Mutating a minibinder against a helix-turn-helix protein

The target is a helix-turn-helix domain protein from Bacillales.

Target sequence: MTKLEFLRRSRGLSQVELAERLGVHPTIIVHIERGYRKPYPKIREALADFFGISEARLFHEDGWPQKVDFENVV

Starting binder: GFSQDEIMFAKSNILQVVGADSEADARRNARIFADFLRKLMTPARIKALKEELEELGIFEEAVKEAGMPNAEEYLEIVEEMFDELIAQ

A model of the two together, with the target as the first chain:
């Protein structure tokens, strides 16, 4: 799972709720969480700001979503 | 017409194109949007969607919200995408 999905779930938010907070369609959140899409810069900033963390914790330097390590073990 | 959900879906995908930080990313995002439209809608429905988005000013809104120097240039990629889908 992506770090975005982990954080969203840990806050008790649905994909729809997060999308509403960001002003985007839920499919955008779904695609980022699945690693299908590199979100455009302003969405990366908005997600980092929403969670109160740096972009570097959610996205690689090239803008692609990071995955959590324990997903690869389990 | 089109529901609020369908309009937001279209606007969000247009923003992924016009808000991109490179032409390669803009074209990738346009291809993703095109794949959705092709699977979900007929060419006639896609033409109607484009016309509704024009009527609602969604393209202009997306360019302004994107705030990127190349947003107007990348909007041309979105228009090319619609033309190709409609011609099918």
């Amino acid at each position: 799972m992506t770090k975005l999905e982990f954080l969203r779930r840990s806050r008790g938010l649905s994909q729809v709720e997060l999308a509403e907070r960001l002003g985007v369609h839920p499919t955008i959140i779904v695609h980022i969480e699945r690693g299908y899409r590199k979100p455009y810069p302003k969405i990366r900033e908005a997600l980092a700001d929403f969670f109160g963390i740096s972009e570097a914790r959610l996205f690689h330097e090239d803008g692609w979503p990071q995955k959590v390590d324990f997903e690869n073990v389990v | 017409g089109f529901s609020q959900d369908e309009i937001m879906f279209a606007k969000s995908n247009i923003l992924q194109v016009v808000g991109a930080d490179s032409e390669a990313d803009a074209r990738r995002n346009a291809r993703i949007f095109a794949d959705f439209l092709r699977k979900l809608m007929t060419p006639a429905r896609i033409k109607a969607l484009k016309e509704e988005l024009e009527e609602l000013g969604i393209f202009e809104e997306a360019v302004k919200e994107a705030g990127m120097p190349n947003a107007e240039e990348y909007l041309e990629i979105v228009e090319e995408m619609f033309d190709e889908l409609i011609a099918q």

All structures and binding changes described here are computed predictions, not laboratory measurements.

Variant 1. The starting binder is the first incumbent, the design to beat. Its Gly19, in helix 1, grazes the target's Tyr40 and Pro41, while its Arg28, in helix 2, rests against the target's Trp64. What does G19I/R28F do? Result: The pair is predicted to be harmful, and no reliable binding arrangement emerges. Isoleucine may crowd the space glycine leaves, but either mutation could be responsible.

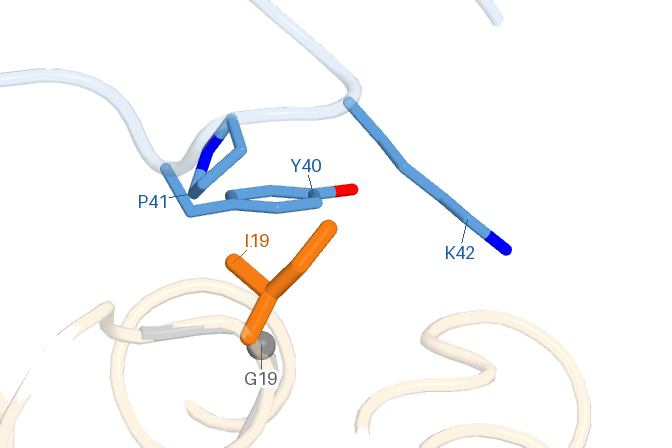
G19I overlaid on the incumbent's pose near target Tyr40, Pro41 and Lys42, with the old side chain gray, the new one orange and target residues blue. Here and below, any dashes link polar atoms that lie close in one sampled model; the text follows the consensus of the predictions, so the two can differ.

Variant 2. Binder Leu15, in helix 1, lies against the target's Tyr40. How does L15G fare? Result: Removing the side chain is predicted to be harmful. The binder's placement becomes uncertain, probably because glycine offers the ring no hydrophobic partner and also loosens helices.

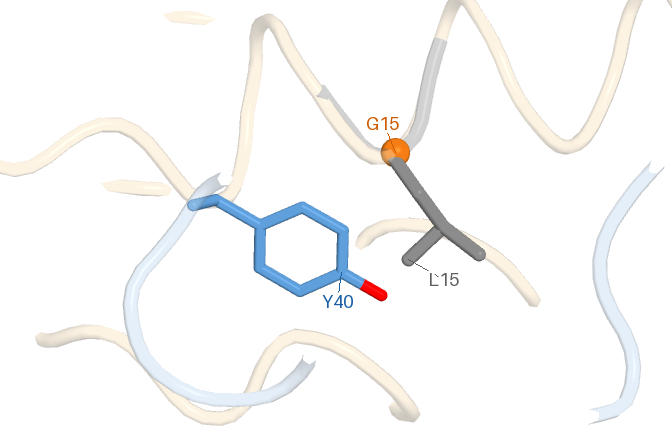
L15G overlaid on the incumbent's pose beside target Tyr40.

Variant 3. Asn13, in the binder's first helix, hydrogen-bonds to the target's Arg37. What follows from N13G? Result: The prediction is harmful, with no dependable pose. Glycine cannot supply a side-chain hydrogen bond, which likely explains the loss.

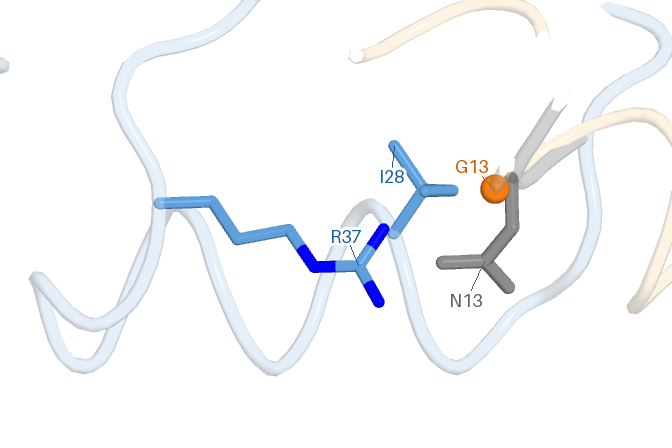
N13G with target Ile28 and Arg37.

Variant 4. Return to binder Leu15 and its contact with target Tyr40. What about an aromatic ring, L15F? Result: This is predicted to be harmful and leaves the docking unresolved. Since glycine also loses, the site seems to favor leucine's particular size and shape.

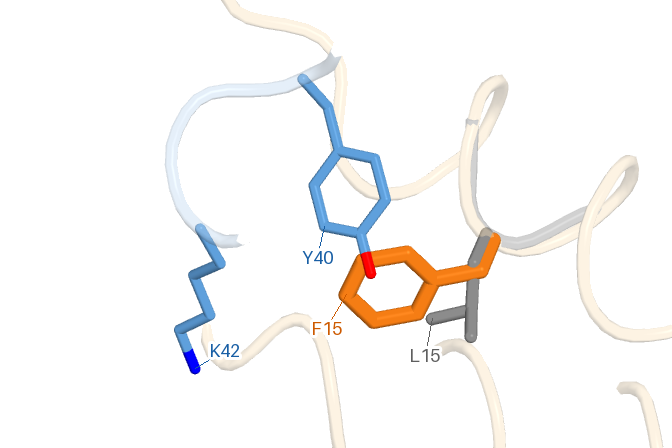
L15F overlaid on the incumbent's pose near target Tyr40 and Lys42.

Variant 5. Binder Arg28 leans on target Trp64. Does R28K matter? Result: The swap is predicted to be harmless, but brings no gain, so the incumbent stays. Lysine only brushes Trp64. Elsewhere, binder Met68 meets target Pro41, and binder Glu65 loses its backbone hydrogen bond to target Lys42. Close contact with Trp64 appears dispensable, at least with the positive charge retained.

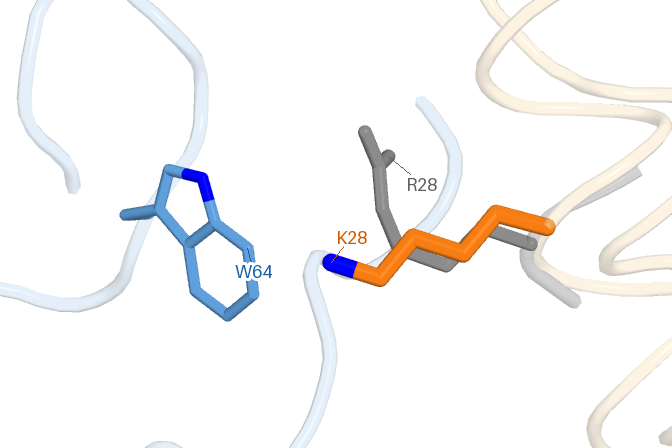
R28K beside target Trp64.

Variant 6. Phe36, in the binder's second helix, contacts the target's His31. What happens with F36E? Result: Glutamate is predicted to be helpful, and this variant becomes the incumbent. Glu36 still touches His31, and binder Gln16 gains contact with target Ile28. An acid may suit the neighborhood of the target's positive Arg37, but no new salt bridge appears, so the contacts explain little.

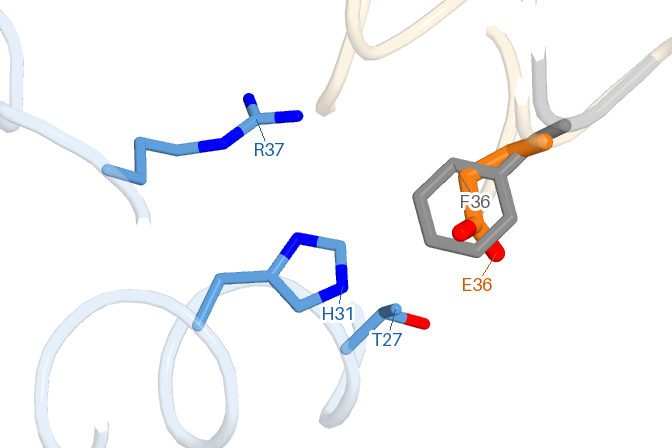
F36E with target Thr27, His31 and Arg37.

Variant 7. Binder Asn13 bonds to target Arg37, and Ala20, in a binder loop, skims target Tyr40. How does N13R/A20L compare with the new incumbent? Result: Together they are predicted to be very harmful, yielding no trustworthy complex. An arginine facing Arg37 could be repelled, and leucine could crowd the loop; their effects cannot be separated.

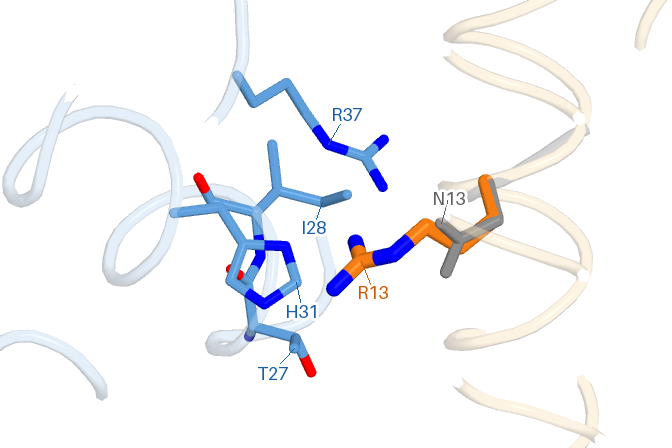
N13R overlaid on the incumbent's pose near target Thr27, Ile28, His31 and Arg37.

Variant 8. Binder Asp5, in helix 1, hydrogen-bonds to target His25, and binder Glu65, in helix 4, has a backbone hydrogen bond with target Lys42. What does D5Q/E65W bring? Result: A harmful change is predicted, and the pose is uncertain. Both mutations remove negative charge near a largely basic surface, though tryptophan's bulk could also be the cause.

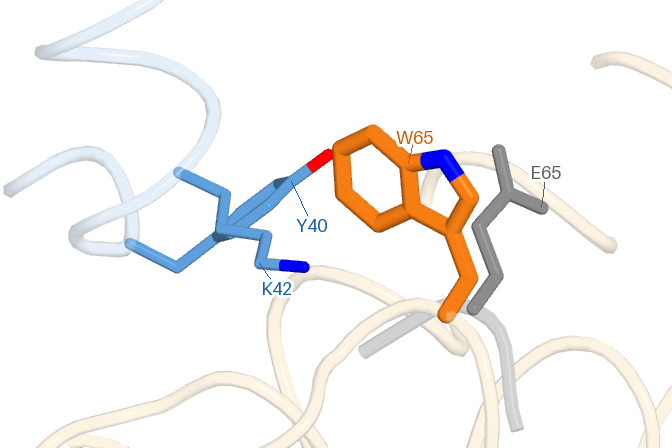
E65W with target Tyr40 and Lys42.

Variant 9. Met8, in binder helix 1, covers the target's Val24 and His25. What is the effect of M8S? Result: It is predicted to be harmless, without displacing the incumbent. Serine scarcely reaches either residue, suggesting that methionine's contacts contribute little.

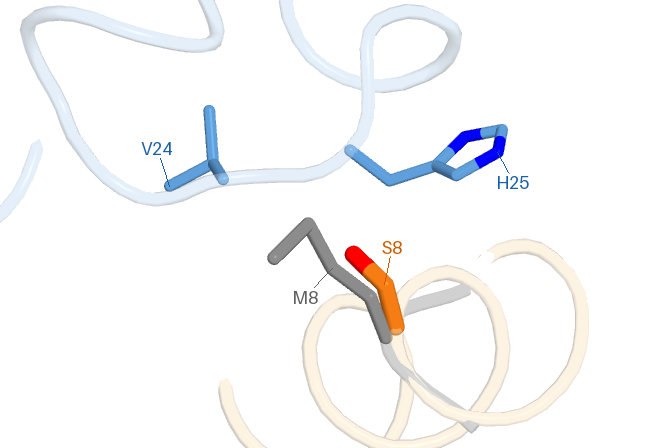
M8S beside target Val24 and His25.

Variant 10. In binder helix 1, Ser12 hydrogen-bonds to the backbone of target His25 and touches Ile28. Binder Gln16 contacts target Ile28, Arg37 and Tyr40, and bonds to the Tyr40 backbone. How does S12N/Q16A fare? Result: The combination is predicted to be severely harmful, with no convincing placement. Alanine cannot reproduce glutamine's reach or hydrogen bonding, and asparagine may be too large for serine's site. Either could dominate.

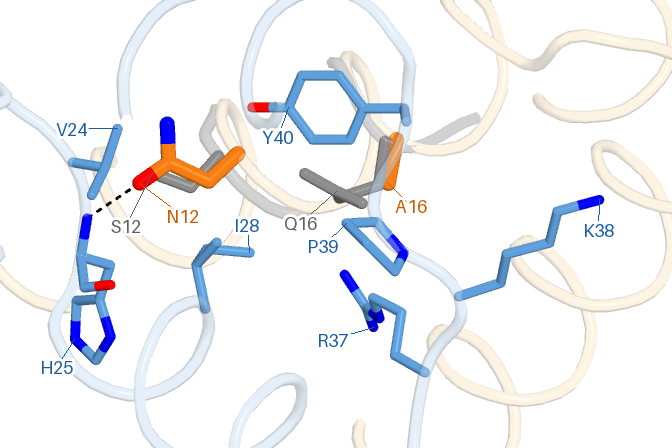
S12N/Q16A with target Val24, His25, Ile28 and Arg37 through Tyr40.

Variant 11. Binder Ser12 meets target His25 and Ile28, and binder Arg28 meets target Trp64. What comes of two acids, S12D/R28E? Result: They are predicted to be harmful. Asp12 keeps serine's contacts and adds target Val24, while Glu28 has no lasting target contact. A charge beside hydrophobic residues may be costly at position 12, but the change at 28 could matter too.

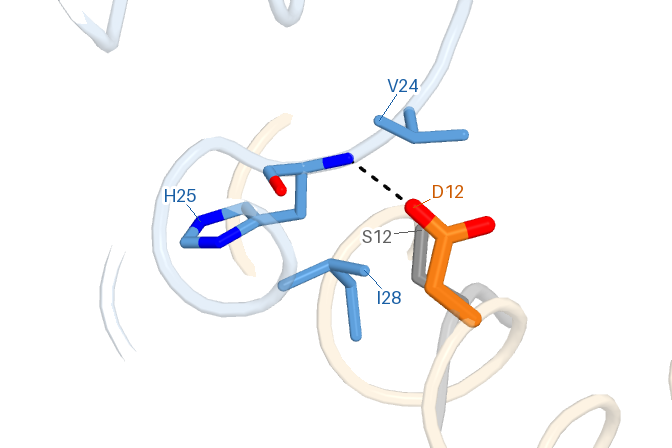
S12D with target Val24, His25 and Ile28.

Variant 12. Asp35, in binder helix 2, lightly touches target Tyr36. Does D35G make a difference? Result: Harmless is the prediction, and the incumbent remains. Glycine makes no persistent target contact, so this position probably lies at the margin of the interface.

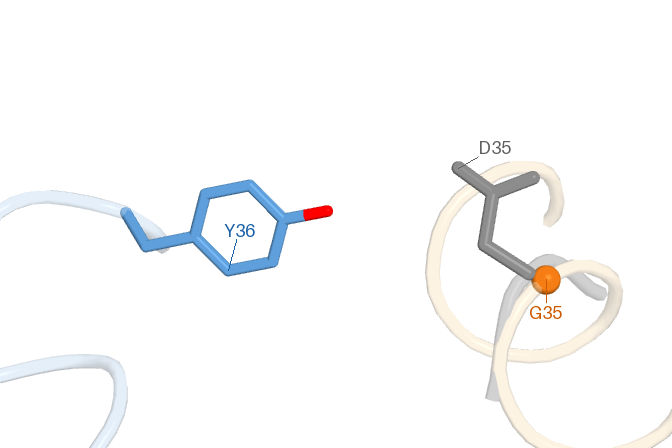
D35G beside target Tyr36.

Variant 13. Binder Ile32, in helix 2, sits against the target's Tyr36 and Arg37. What does I32F do? Result: The ring is predicted to be harmless but no better, and is not kept. Phe32 retains only Arg37, while binder Gln16 leaves target Ile28 and binder Glu36 leaves target His31. Either hydrophobic side chain seems adequate alongside Arg37.

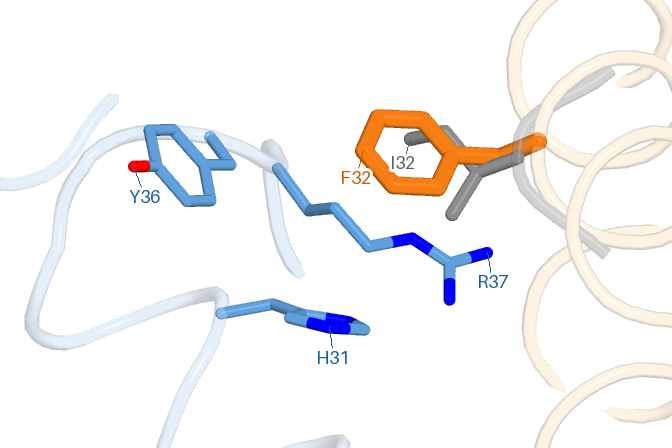
I32F with target His31, Tyr36 and Arg37.

Variant 14. Asn29, in binder helix 2, just reaches the target's Arg37 and Lys38. What happens with N29Y? Result: Tyrosine is predicted to be strongly harmful, and no credible pose is found. A rigid, bulky ring probably fits poorly beside these charged residues.

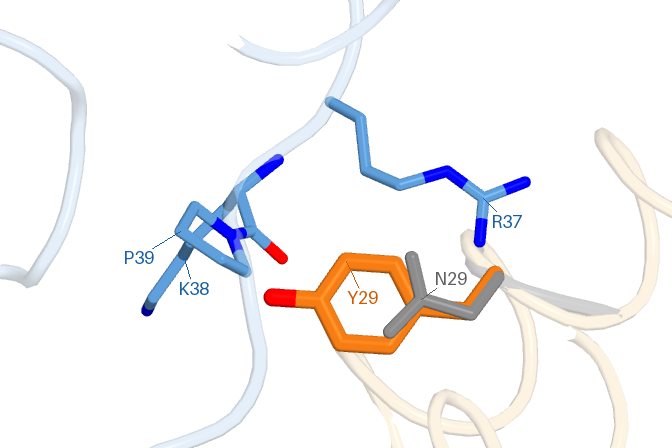
N29Y overlaid on the incumbent's pose near target Arg37, Lys38 and Pro39.

Variant 15. In the binder's loop, Ala20 grazes target Tyr40, while Asp21 touches target Pro41 and forms a salt bridge with Arg44. How does A20L/D21H turn out? Result: It is predicted to be very harmful, leaving the binding mode undefined. Histidine lacks the negative charge the bridge needs. However, A20L also appears in variant 7, another large loss, so neither mutation can be singled out.

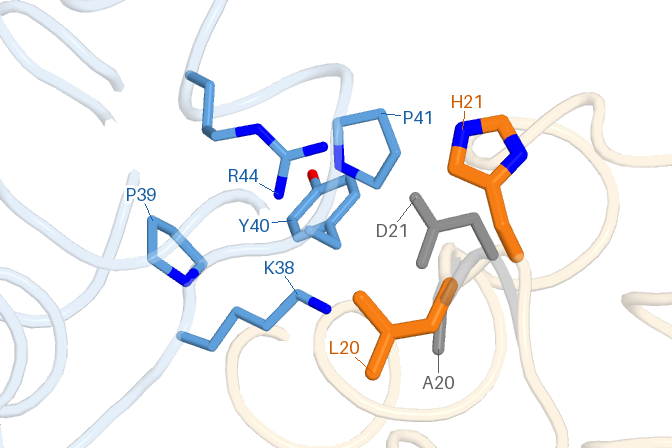
A20L/D21H overlaid on the incumbent's pose near target Lys38 through Pro41 and Arg44.

Variant 16. Binder Gln16 lies among target Ile28, Arg37 and Tyr40, bonding to the backbone of Tyr40. What about Q16K? Result: This single mutation is predicted to be highly harmful, and the binder has no reliable position. Lysine cannot both donate and accept hydrogen bonds as an amide does, and its charge may be repelled by the target's Arg37 and Lys38.

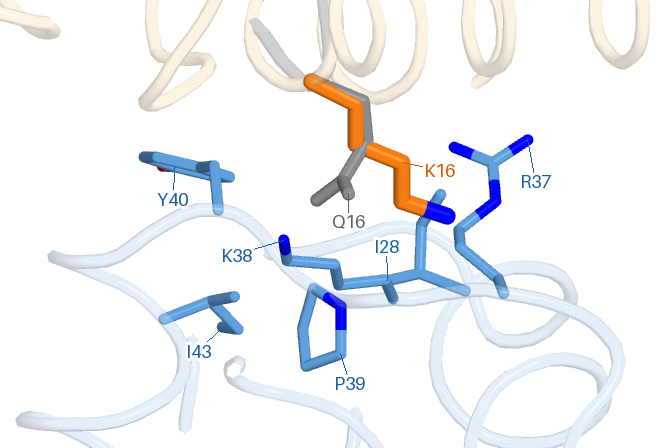
Q16K overlaid on the incumbent's pose near target Ile28, Arg37 through Tyr40, and Ile43.

Variant 17. Binder Met8 contacts target Val24 and His25, and binder Asp25, in helix 2, forms a salt bridge with target Lys38. What follows from M8F/D25E? Result: The two are predicted to be harmful, with the docking in doubt. Position 8 tolerates shrinking but may lack room for a ring; alternatively, the longer acid may misalign the bridge.

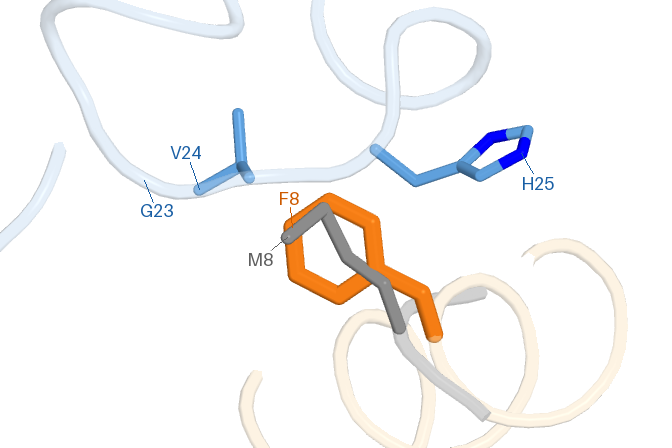
M8F with target Gly23, Val24 and His25.

Variant 18. Binder Asn29 brushes target Arg37 and Lys38, whereas Glu52, in binder helix 3, has no regular target contact. What does N29E/E52K do? Result: This pair is predicted to be very helpful, and both mutations join F36E in the new incumbent. Glu29 forms a salt bridge with Arg37, while Lys52 stays clear of the target. Binder Gln16 trades its contacts with target Ile28 and Arg37 for Pro39 and a hydrogen bond to the Lys38 backbone; binder Glu36 leaves target His31. The bridge is the likeliest explanation, though neither mutation is tested alone.

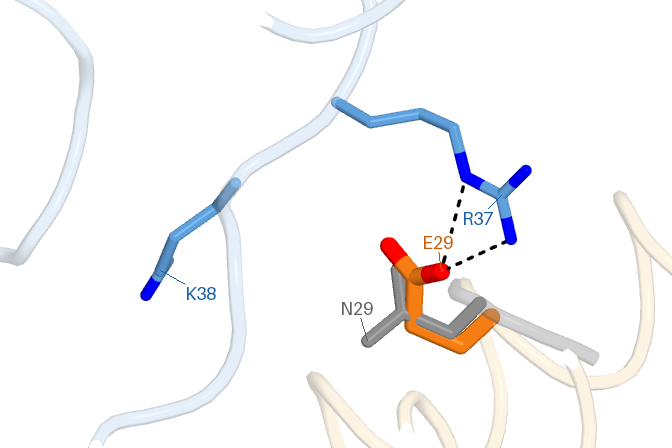
N29E with target Arg37 and Lys38.

Variant 19. Binder Phe9, in helix 1, rests on target His25, while binder Ser12 bonds to that residue's backbone and touches target Ile28. How does F9D/S12A fare? Result: The prediction is strongly harmful. Asp9 hydrogen-bonds to target Thr27 instead of covering His25, and Ala12 keeps only Ile28. Binder Met8 also loses target Val24, and binder Gln16 no longer lies against target Pro39 and Tyr40. Releasing His25 may unsettle helix 1, though the share of each mutation is unknown.

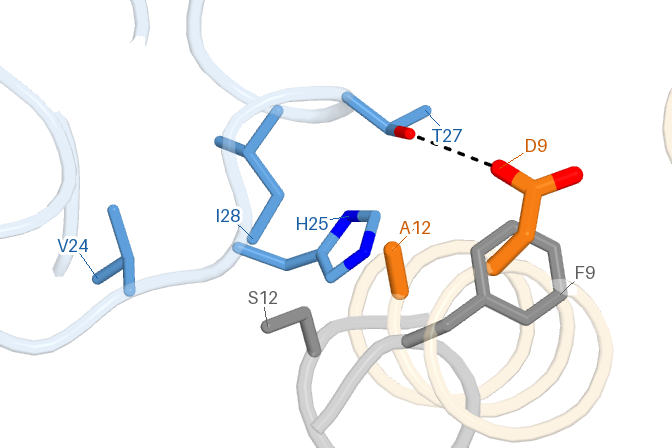
F9D/S12A with target Val24, His25, Thr27 and Ile28.

The best design overall is variant 18, carrying N29E/F36E/E52K. It is predicted to be far better than the starting binder, and its interface is modelled with confidence.

Final binder: GFSQDEIMFAKSNILQVVGADSEADARREARIFADELRKLMTPARIKALKEKLEELGIFEEAVKEAGMPNAEEYLEIVEEMFDELIAQ

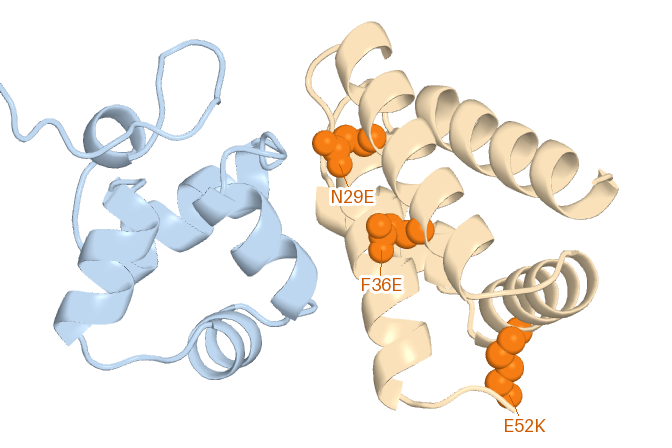
The final complex, with the target pale blue, the binder pale orange and side chains that differ from the start shown as orange spheres.

The predictions favor a binder that meets this target's basic residues with acids: Glu29 at target Arg37, Asp25 at Lys38 and Asp21 at Arg44, although none of these bridges is tested in isolation. Glutamate is also favored over phenylalanine at binder position 36, for less obvious reasons.

In binder helix 1, single mutations support an amide at 13 for target Arg37, leucine at 15 against Tyr40, and glutamine at 16 to bond with the backbone of Lys38 and Tyr40. Paired mutations more tentatively support keeping binder Asp5, Phe9 and Ser12 around target His25. Binder positions 8, 28, 32 and 35 are more forgiving, accepting serine, lysine, phenylalanine and glycine respectively.

The predictions argue against glycine at binder positions 13 and 15, aromatic rings at 15 and 29, and lysine at 16. With less certainty, they also discourage positive charge at 13 and added bulk at 19 and 20, beside the target's Tyr40.